A tyrosine stood out from one helix of the target, with an arginine-rich surface on one side of it and a largely hydrophobic patch on the other. The target was a heavy metal-responsive transcriptional regulator from Algiphilus, and the binder was a 70-residue minibinder. Every structure and every change in binding described here was computed, and none was measured.

The target sequence: MPKATIGQIARASGVAVETIRYYERAGLLPTPARSAGGYRLFPDGTVARLHFIQRAKRLGFTLDEVQRLLSLADNRAASSAVRALAAEKLKGIEGRLRDLQRMRDALAALISDCDGQGSTAACPIIHALADNAHGTAVVDAPEATRPRT

The starting binder: PSEEARRAIARRAEDLRRALRDGTPEERDRAHMALARLLWDNNVNVEDDPEISALLRVYDDAPDARERAQ

Computed backbone of the complex, before any changes:
């Protein structure tokens, strides 16, 4: 089976050596074998694994979630386990969308109350932020989470 | 990434540098994971960020025998 050094993997994948090293330390890559000279030798399929990791990162999976995905794939787990993990992720994304929509609506309401005239001393937006959430404060409470919880 | 995130990454890279020089294996693993999570959480693509890439090249130049596995 062909084996490749970290430099060869980096060139073939377009992933920086530093990124490959931290993925290895984070447990996303299998522990490489060592050459007679002590260099890491990565197995066939490492480039494909790196691309899998990068695509999952772009979809917003956390480091721990990608670890779980790789573990399931490595153990040939049932597709239902992978589907469940993806569904959990989707549910989280939908929650964040709802939170962003509430934030958009609250800010839009504050802007609607301000005609853009006068000083900041009379500005409804400044007053709402200084005191408490004006009129739309209710939308700030329910989920108790910020983006990235 | 924001300037605040960049400063945090630089600090964690320095922490890793110290752990590679003087740390136990456990301290080095913790430093690696702390930096990895920070890069990941800030959606850093090292290939596309010369400043971050430069910070991480200190890792490649570490003289510590315990980290010469290349």
């Amino acid at each position: 089976m062909p084996k490749a050094t970290i430099g060869q993997i980096a060139r073939a994948s377009g992933v920086a050596v530093e990124t490959i090293r931290y993925y290895e330390r984070a447990g996303l890559l299998p522990t490489p074998a060592r050459s007679a000279g002590g260099y890491r030798l990565f197995p066939d399929g490492t480039v494909a694994r790196l691309h899998f990791i990068q695509r999952a990162k772009r979809l917003g999976f956390t480091l721990d979630e990608v670890q779980r995905l790789l573990s399931l794939a490595d153990n040939r787990a049932a597709s239902s386990a992978v589907r469940a993990l993806a569904a959990e992720k989707l549910k989280g994304i939908e929650g964040r969308l709802r939170d962003l929509q509430r934030m958009r609506d609250a800010l839009a309401a504050l802007i609607s109350d301000c005609d853009g005239q006068g000083s900041t001393a009379a500005c409804p937006i400044i007053h709402a932020l200084a005191d408490n959430a004006h009129g739309t404060a209710v939308v700030d409470a329910p989920e108790a989470t910020r983006p990235r919880t | 990434p924001s300037e605040e995130a960049r400063r945090a990454i630089a600090r964690r890279a320095e922490d890793l540098r110290r752990a590679l020089r003087d740390g136990t294996p456990e301290e080095r693993d913790r430093a690696h994971m702390a930096l990895a999570r920070l890069l990941w959480d800030n959606n850093v693509n090292v290939e596309d960020d010369p400043e971050i890439s430069a910070l991480l090249r200190v890792y490649d130049d570490a003289p510590d025998a315990r980290e010469r596995a290349q």

At the start, the binder's second helix laid Ala36 and Leu39 against that tyrosine, target Tyr22. Binder Trp40 covered the hydrophobic patch, and binder Arg37 formed a salt bridge with target Asp64. From the binder's third helix, Arg57 paired with target Glu18 and Asp60 with target Arg21. A script chose the edits, and each candidate was built on and compared with the current lead, initially this design.

The first candidate carried L39A, and computed binding went down. Binder Leu39 had rested against target Tyr22, and with alanine there, the binder could not be placed reliably. The leucine may have supported the interface or the binder's own fold.

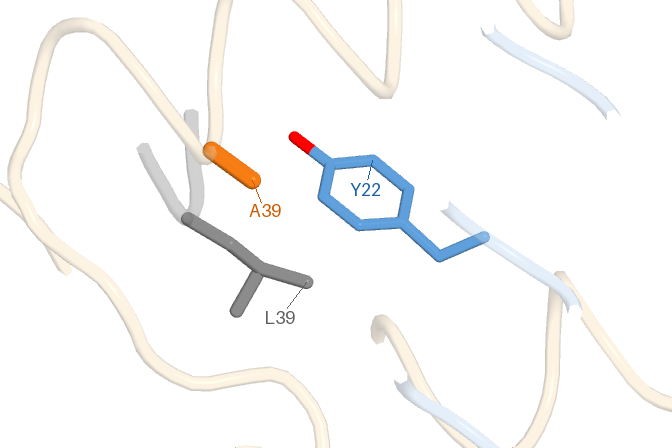
L39A beside target Tyr22, with the old side chain in gray, the new one in orange and the target residue in blue. Dashes in these pictures mark polar contacts in a single prediction; only those that persist from model to model count as bonds in the text.

Next came V46F, which left computed binding about the same. In the loop after the binder's second helix, valine had only grazed target Ala16 and Thr19, whereas phenylalanine lay against target Thr19 and Tyr22. The binder shifted, its Asp60 gaining a salt bridge to target Arg25 while its Leu39 left target Tyr22. Gains and losses may have cancelled, and valine stayed.

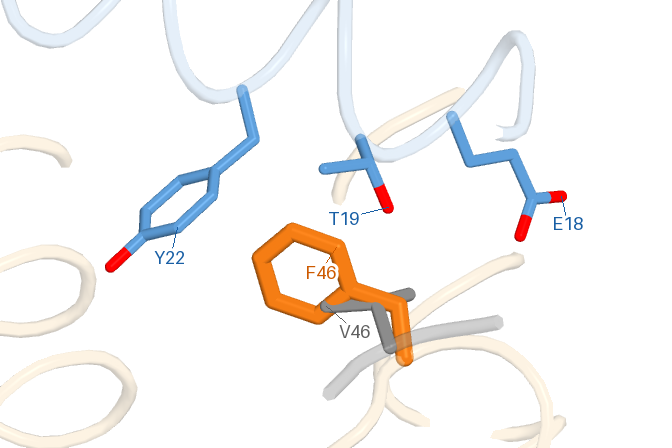
V46F with target Glu18, Thr19 and Tyr22, the old binder overlaid on the new pose.

W40R+A69S was strongly disfavored by the calculation. Binder Trp40 had contacted target Tyr23, Leu28, Ile53, Leu63 and Val66, among others, while Ala69, in the binder's third helix, hardly reached the target. No dependable complex emerged. Putting a charge into the hydrophobic patch was the likelier cause, although the edits were not tested separately.

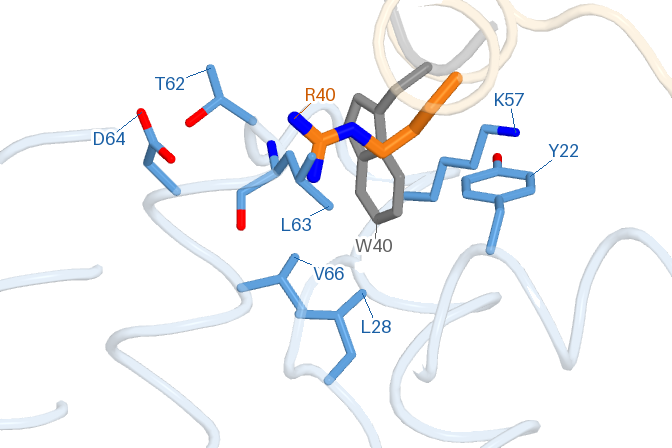
W40R overlaid on the earlier pose, among target residues including Leu28, Lys57, Leu63 and Val66.

With W40F+D60E, the binder was predicted to bind more tightly, and this became the current lead. Phenylalanine kept most of the tryptophan's packing but gave up its hydrogen bond to the backbone of target Phe61. The longer binder Glu60 traded a salt bridge with target Arg21 for bridges with target Arg25 and Arg40. As the pose moved, binder Asp41 met target Thr62 and Leu63, binder Asn43 met target Lys57, and binder Leu39 left target Tyr22. Neither edit could be credited alone.

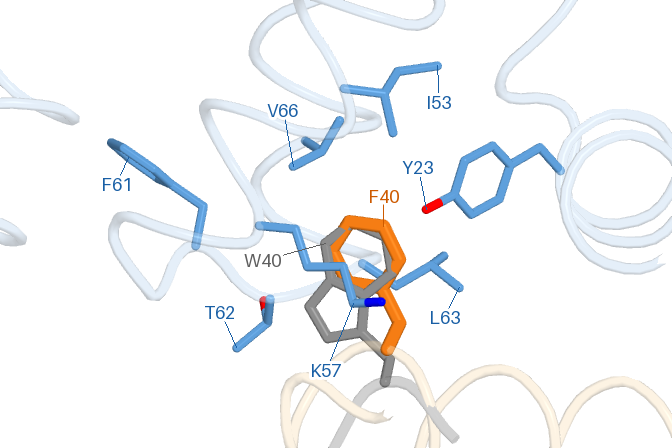
W40F among target Tyr23, Ile53, Lys57, Phe61, Thr62, Leu63 and Val66.

For N43D, the predicted effect was strongly negative. Asn43, in the binder's loop, had leaned on target Lys57, and the aspartate version found no convincing binding position. An acid near a lysine might have seemed attractive, so the contacts did not explain this result.

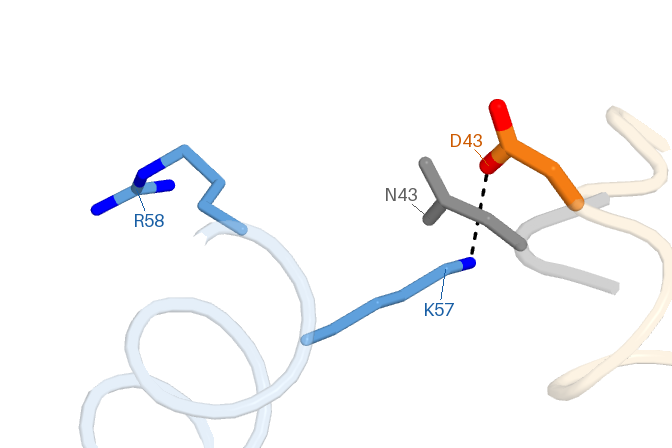
N43D near target Lys57 and Arg58.

D41A sent computed binding sharply down. Asp41, on the binder's second helix, had touched target Thr62 and hydrogen-bonded to the backbone of target Leu63. Alanine's side chain could make no such bond, but the placement of the whole binder became uncertain, so the loss could not be pinned on that interaction.

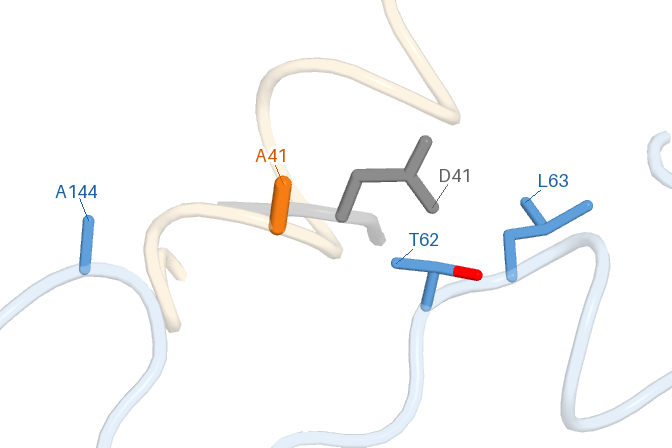
D41A with target Thr62, Leu63 and Ala144.

The candidate with Y59E was predicted to bind far more weakly. Tyr59, on the binder's third helix, had lain against target Arg25, and glutamate yielded no trustworthy pose. A broad aromatic ring plausibly offered packing that an opposite charge could not replace.

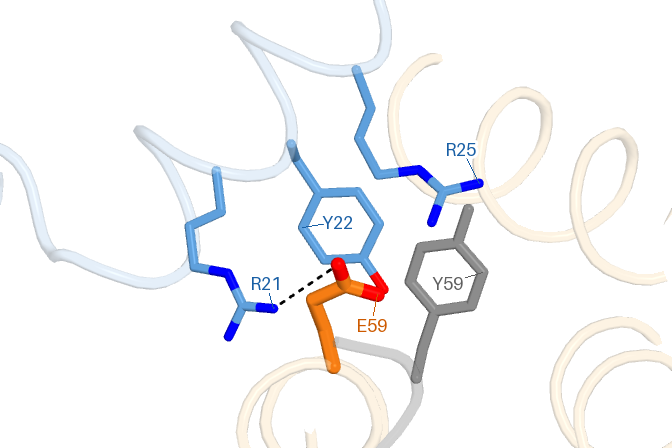
Y59E beside target Arg21, Tyr22 and Arg25.

P63V was predicted to stabilize the complex and was carried forward. Proline, in the binder's third helix, had made no lasting contact, while valine reached target Arg25. Binder His32 also gained contact with target Ala26, and binder Val46 with target Glu18, although some polar links disappeared, including the bridge from binder Arg57 to target Glu18. The added packing may have helped, as may removing a proline from a helix.

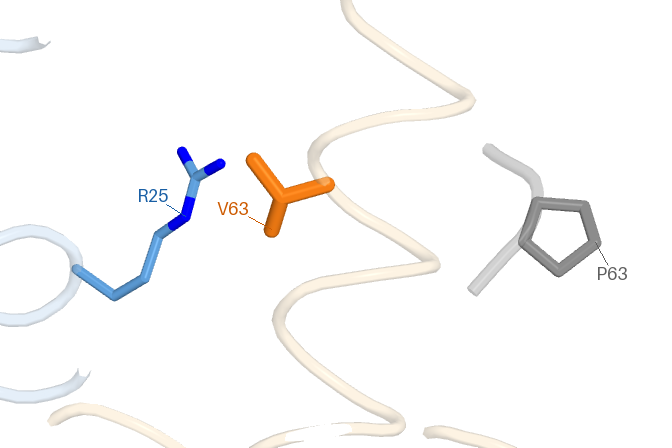
P63V beside target Arg25, the old binder overlaid on the new pose.

Under R57F+E60P, computed binding went down. Binder Phe57 settled against target Glu18 and removed a positive charge near target Arg21. However, binder Pro60 lost the glutamate's contacts with target Arg21 and Arg25, and the pose shifted. Exchanging an acid near arginines for a helix-disrupting residue probably outweighed any benefit, though the pair left that unproven.

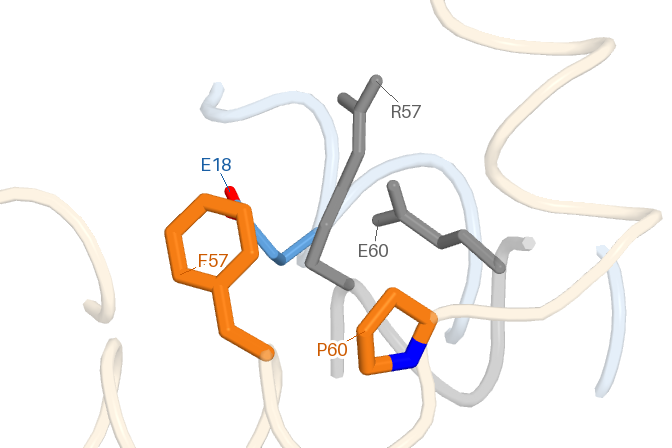
R57F+E60P with target Glu18, the old binder overlaid on the new pose.

H32F had a positive predicted effect and joined the current lead. On the binder's second helix, histidine had touched target Arg25 and Ala26. Phenylalanine kept both and also reached target Tyr22, while binder Glu60 regained its salt bridge to target Arg40. The less polar ring seemed a better match for the tyrosine and the hydrocarbon part of target Arg25.

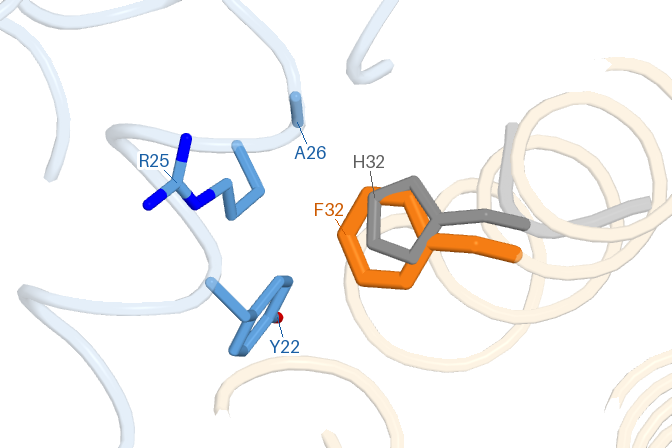
H32F with target Tyr22, Arg25 and Ala26.

R37G+D64L+E67W was predicted to destabilize the complex severely. Glycine removed the salt bridge from binder Arg37 to target Asp64. On the third helix, the binder's own Asp64 had paired with target Arg25, Arg34 and Arg40, and its Glu67 with target Arg25. Leucine merely brushed target Arg34, and tryptophan found no steady partner. The combined loss of charge pairs was a likely cause, with each edit's share unknown.

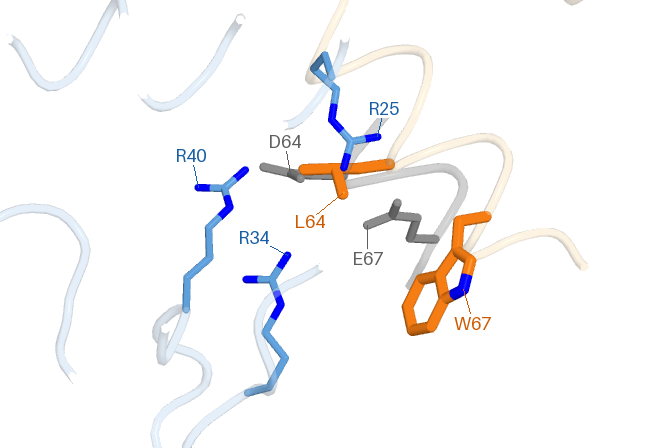
D64L+E67W near target Arg25, Arg34 and Arg40.

Then came A36L, which the calculation disfavored. Both side chains touched target Tyr22, but with leucine, binder Phe32 lost target Ala26, binder Phe40 lost target Leu28, and binder Val46 lost target Glu18. The extra bulk apparently pushed its neighbors off the surface, and a new bridge from binder Asp64 to target Arg21 did not make up for it.

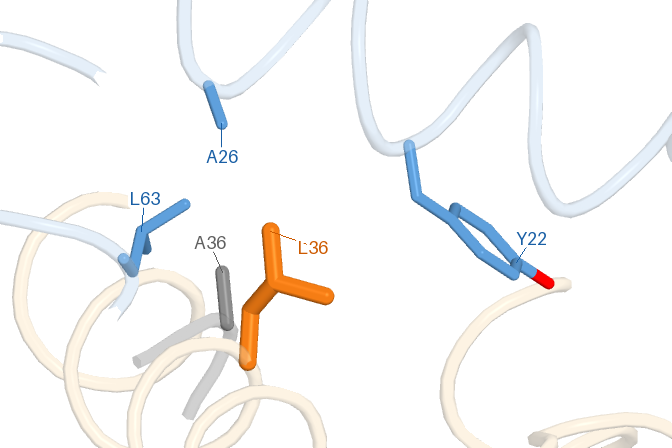
A36L among target Tyr22, Ala26 and Leu63.

With F40D+E47I, computed binding fell steeply. Binder Asp40 made a hydrogen bond to target Tyr23 and a salt bridge to target Lys57, but abandoned target Leu28, Ile53, Leu63 and Val66. In the binder's loop, Ile47 lost the glutamate's contacts with target Ala16 and Thr19, and the pose moved. New polar bonds seemed a poor substitute for covering the hydrophobic patch, though the loop edit may also have contributed.

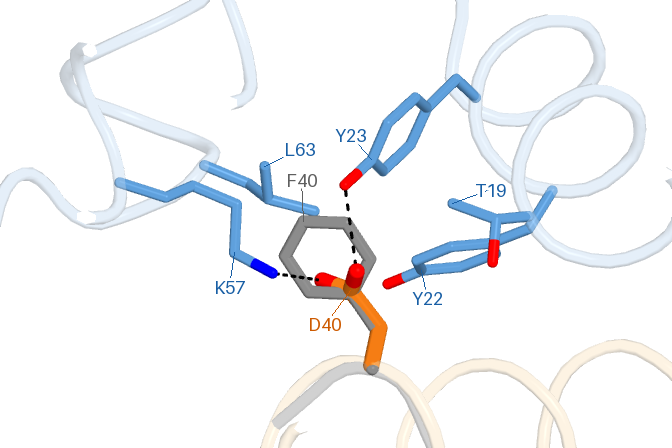
F40D with target Thr19, Tyr22, Tyr23, Lys57 and Leu63, the old binder overlaid on the new pose.

N45P+E60D+D64Y was favored by the calculation and became the current lead. Binder position 45, in the loop, had no steady target contact before or after. Binder Asp60 kept the bridges to target Arg25 and Arg40 and added target Arg21, despite lying near the like charge of target Glu24. Binder Tyr64 gave up the aspartate's salt bridges and rested on target Arg34. A better-placed acid, aromatic packing or a stiffer loop could each have helped.

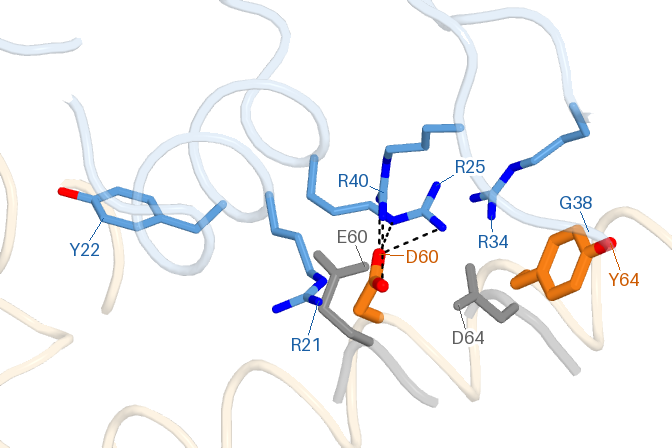
E60D+D64Y among target residues including Arg21, Arg25, Arg34 and Arg40.

D41Y made essentially no difference to computed binding, so aspartate was retained. Binder Tyr41 only skimmed target Thr62 and lacked the hydrogen bond to the backbone of target Leu63. That bond therefore appeared dispensable, and the contacts left it unclear why tyrosine was tolerated when alanine was not.

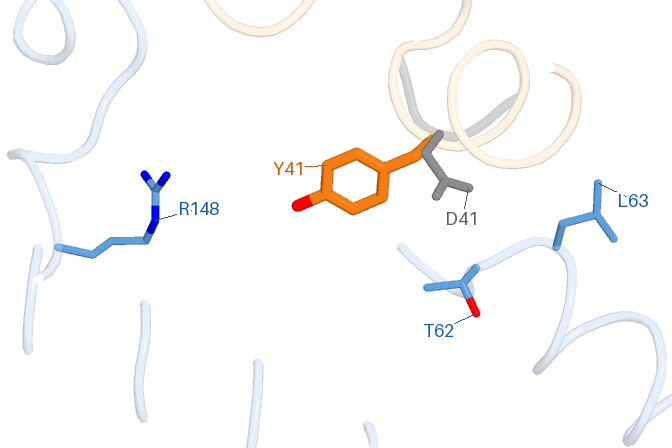
D41Y with target Thr62, Leu63 and Arg148.

For R57K, the predicted effect was neutral, and arginine stayed. Either binder residue lay against target Arg21. The close approach of like charges disappeared with lysine, but the similar charge and packing probably made this a minor change.

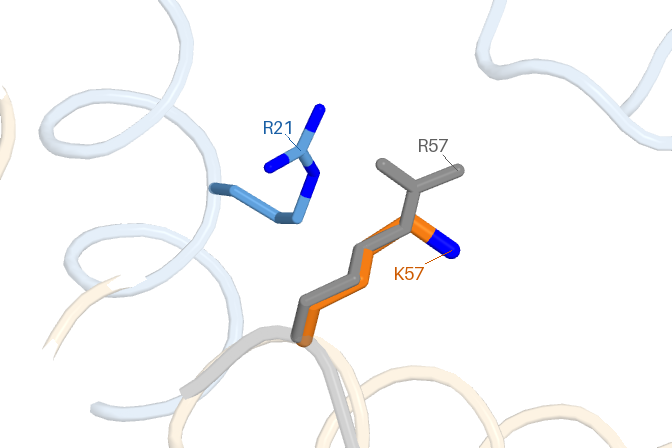
R57K beside target Arg21.

R37Y+D41H+R57W was predicted to bind much more weakly. It replaced binder side chains that had engaged target Asp64, Thr62, Leu63 and Arg21, and no reliable arrangement of the complex remained. Losing the salt bridge from binder Arg37 was one suspect, but that residue was never edited alone.

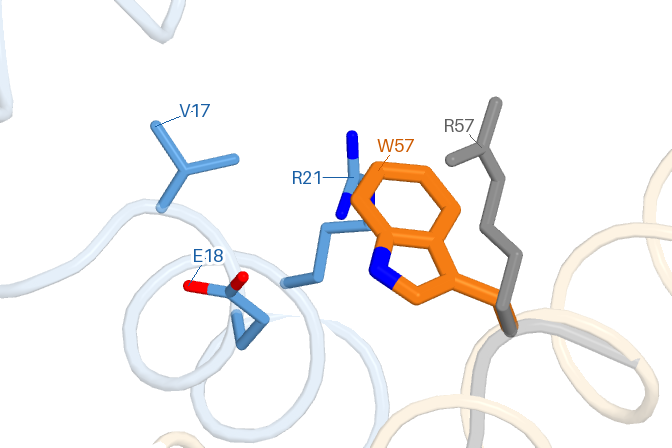
R57W overlaid on the earlier pose, with target Val17, Glu18 and Arg21.

The best design overall was thus the one produced by N45P+E60D+D64Y. Relative to the start it carried H32F+W40F+N45P+P63V+D64Y, position 60 having returned to aspartate. It was predicted to bind far more tightly than the starting binder, and its interface was modelled with confidence.

The final binder: PSEEARRAIARRAEDLRRALRDGTPEERDRAFMALARLLFDNNVPVEDDPEISALLRVYDDAVYARERAQ

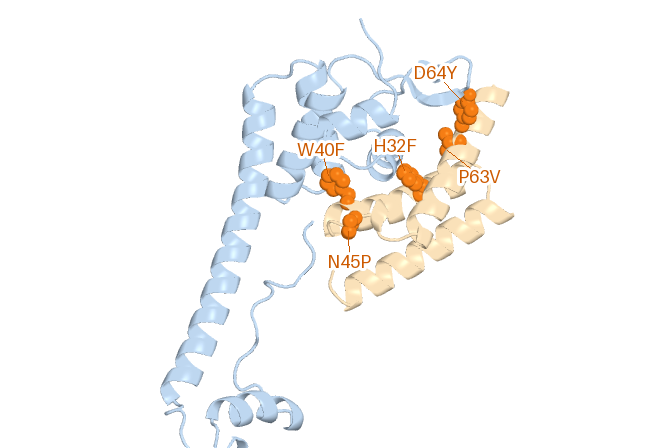
The whole final complex, with the target in pale blue, the binder in pale orange and side chains that differ from the start as orange spheres.

So what did this target want from a binder? On the binder's second helix, the predictions favored an aromatic ring at position 40, covering the patch around target Tyr23, Leu28, Ile53, Leu63 and Val66. They also favored phenylalanine at binder position 32 and a small alanine at 36, both against target Tyr22. Around that core, the best design kept binder Arg37 paired with target Asp64 and binder Asn43 against target Lys57, along with its own Leu39 and Asp41.

On the binder's third helix, the predictions favored meeting the target's arginines with both charge and packing: acids at binder positions 60 and 67, binder Tyr59 and Val63 against target Arg25, and binder Tyr64 against target Arg34. The evidence for positions 37, 40, 60, 64 and 67 of the binder came only from combined edits.

The binder changes to avoid, according to the calculation, were extra bulk at 36, alanine at 39 or 41, and an acid at 43 or 59, even with a positive target residue nearby. It also disfavored combinations that put a charge at binder position 40, placed proline at 60, or stripped away the salt bridges flanking the hydrophobic core.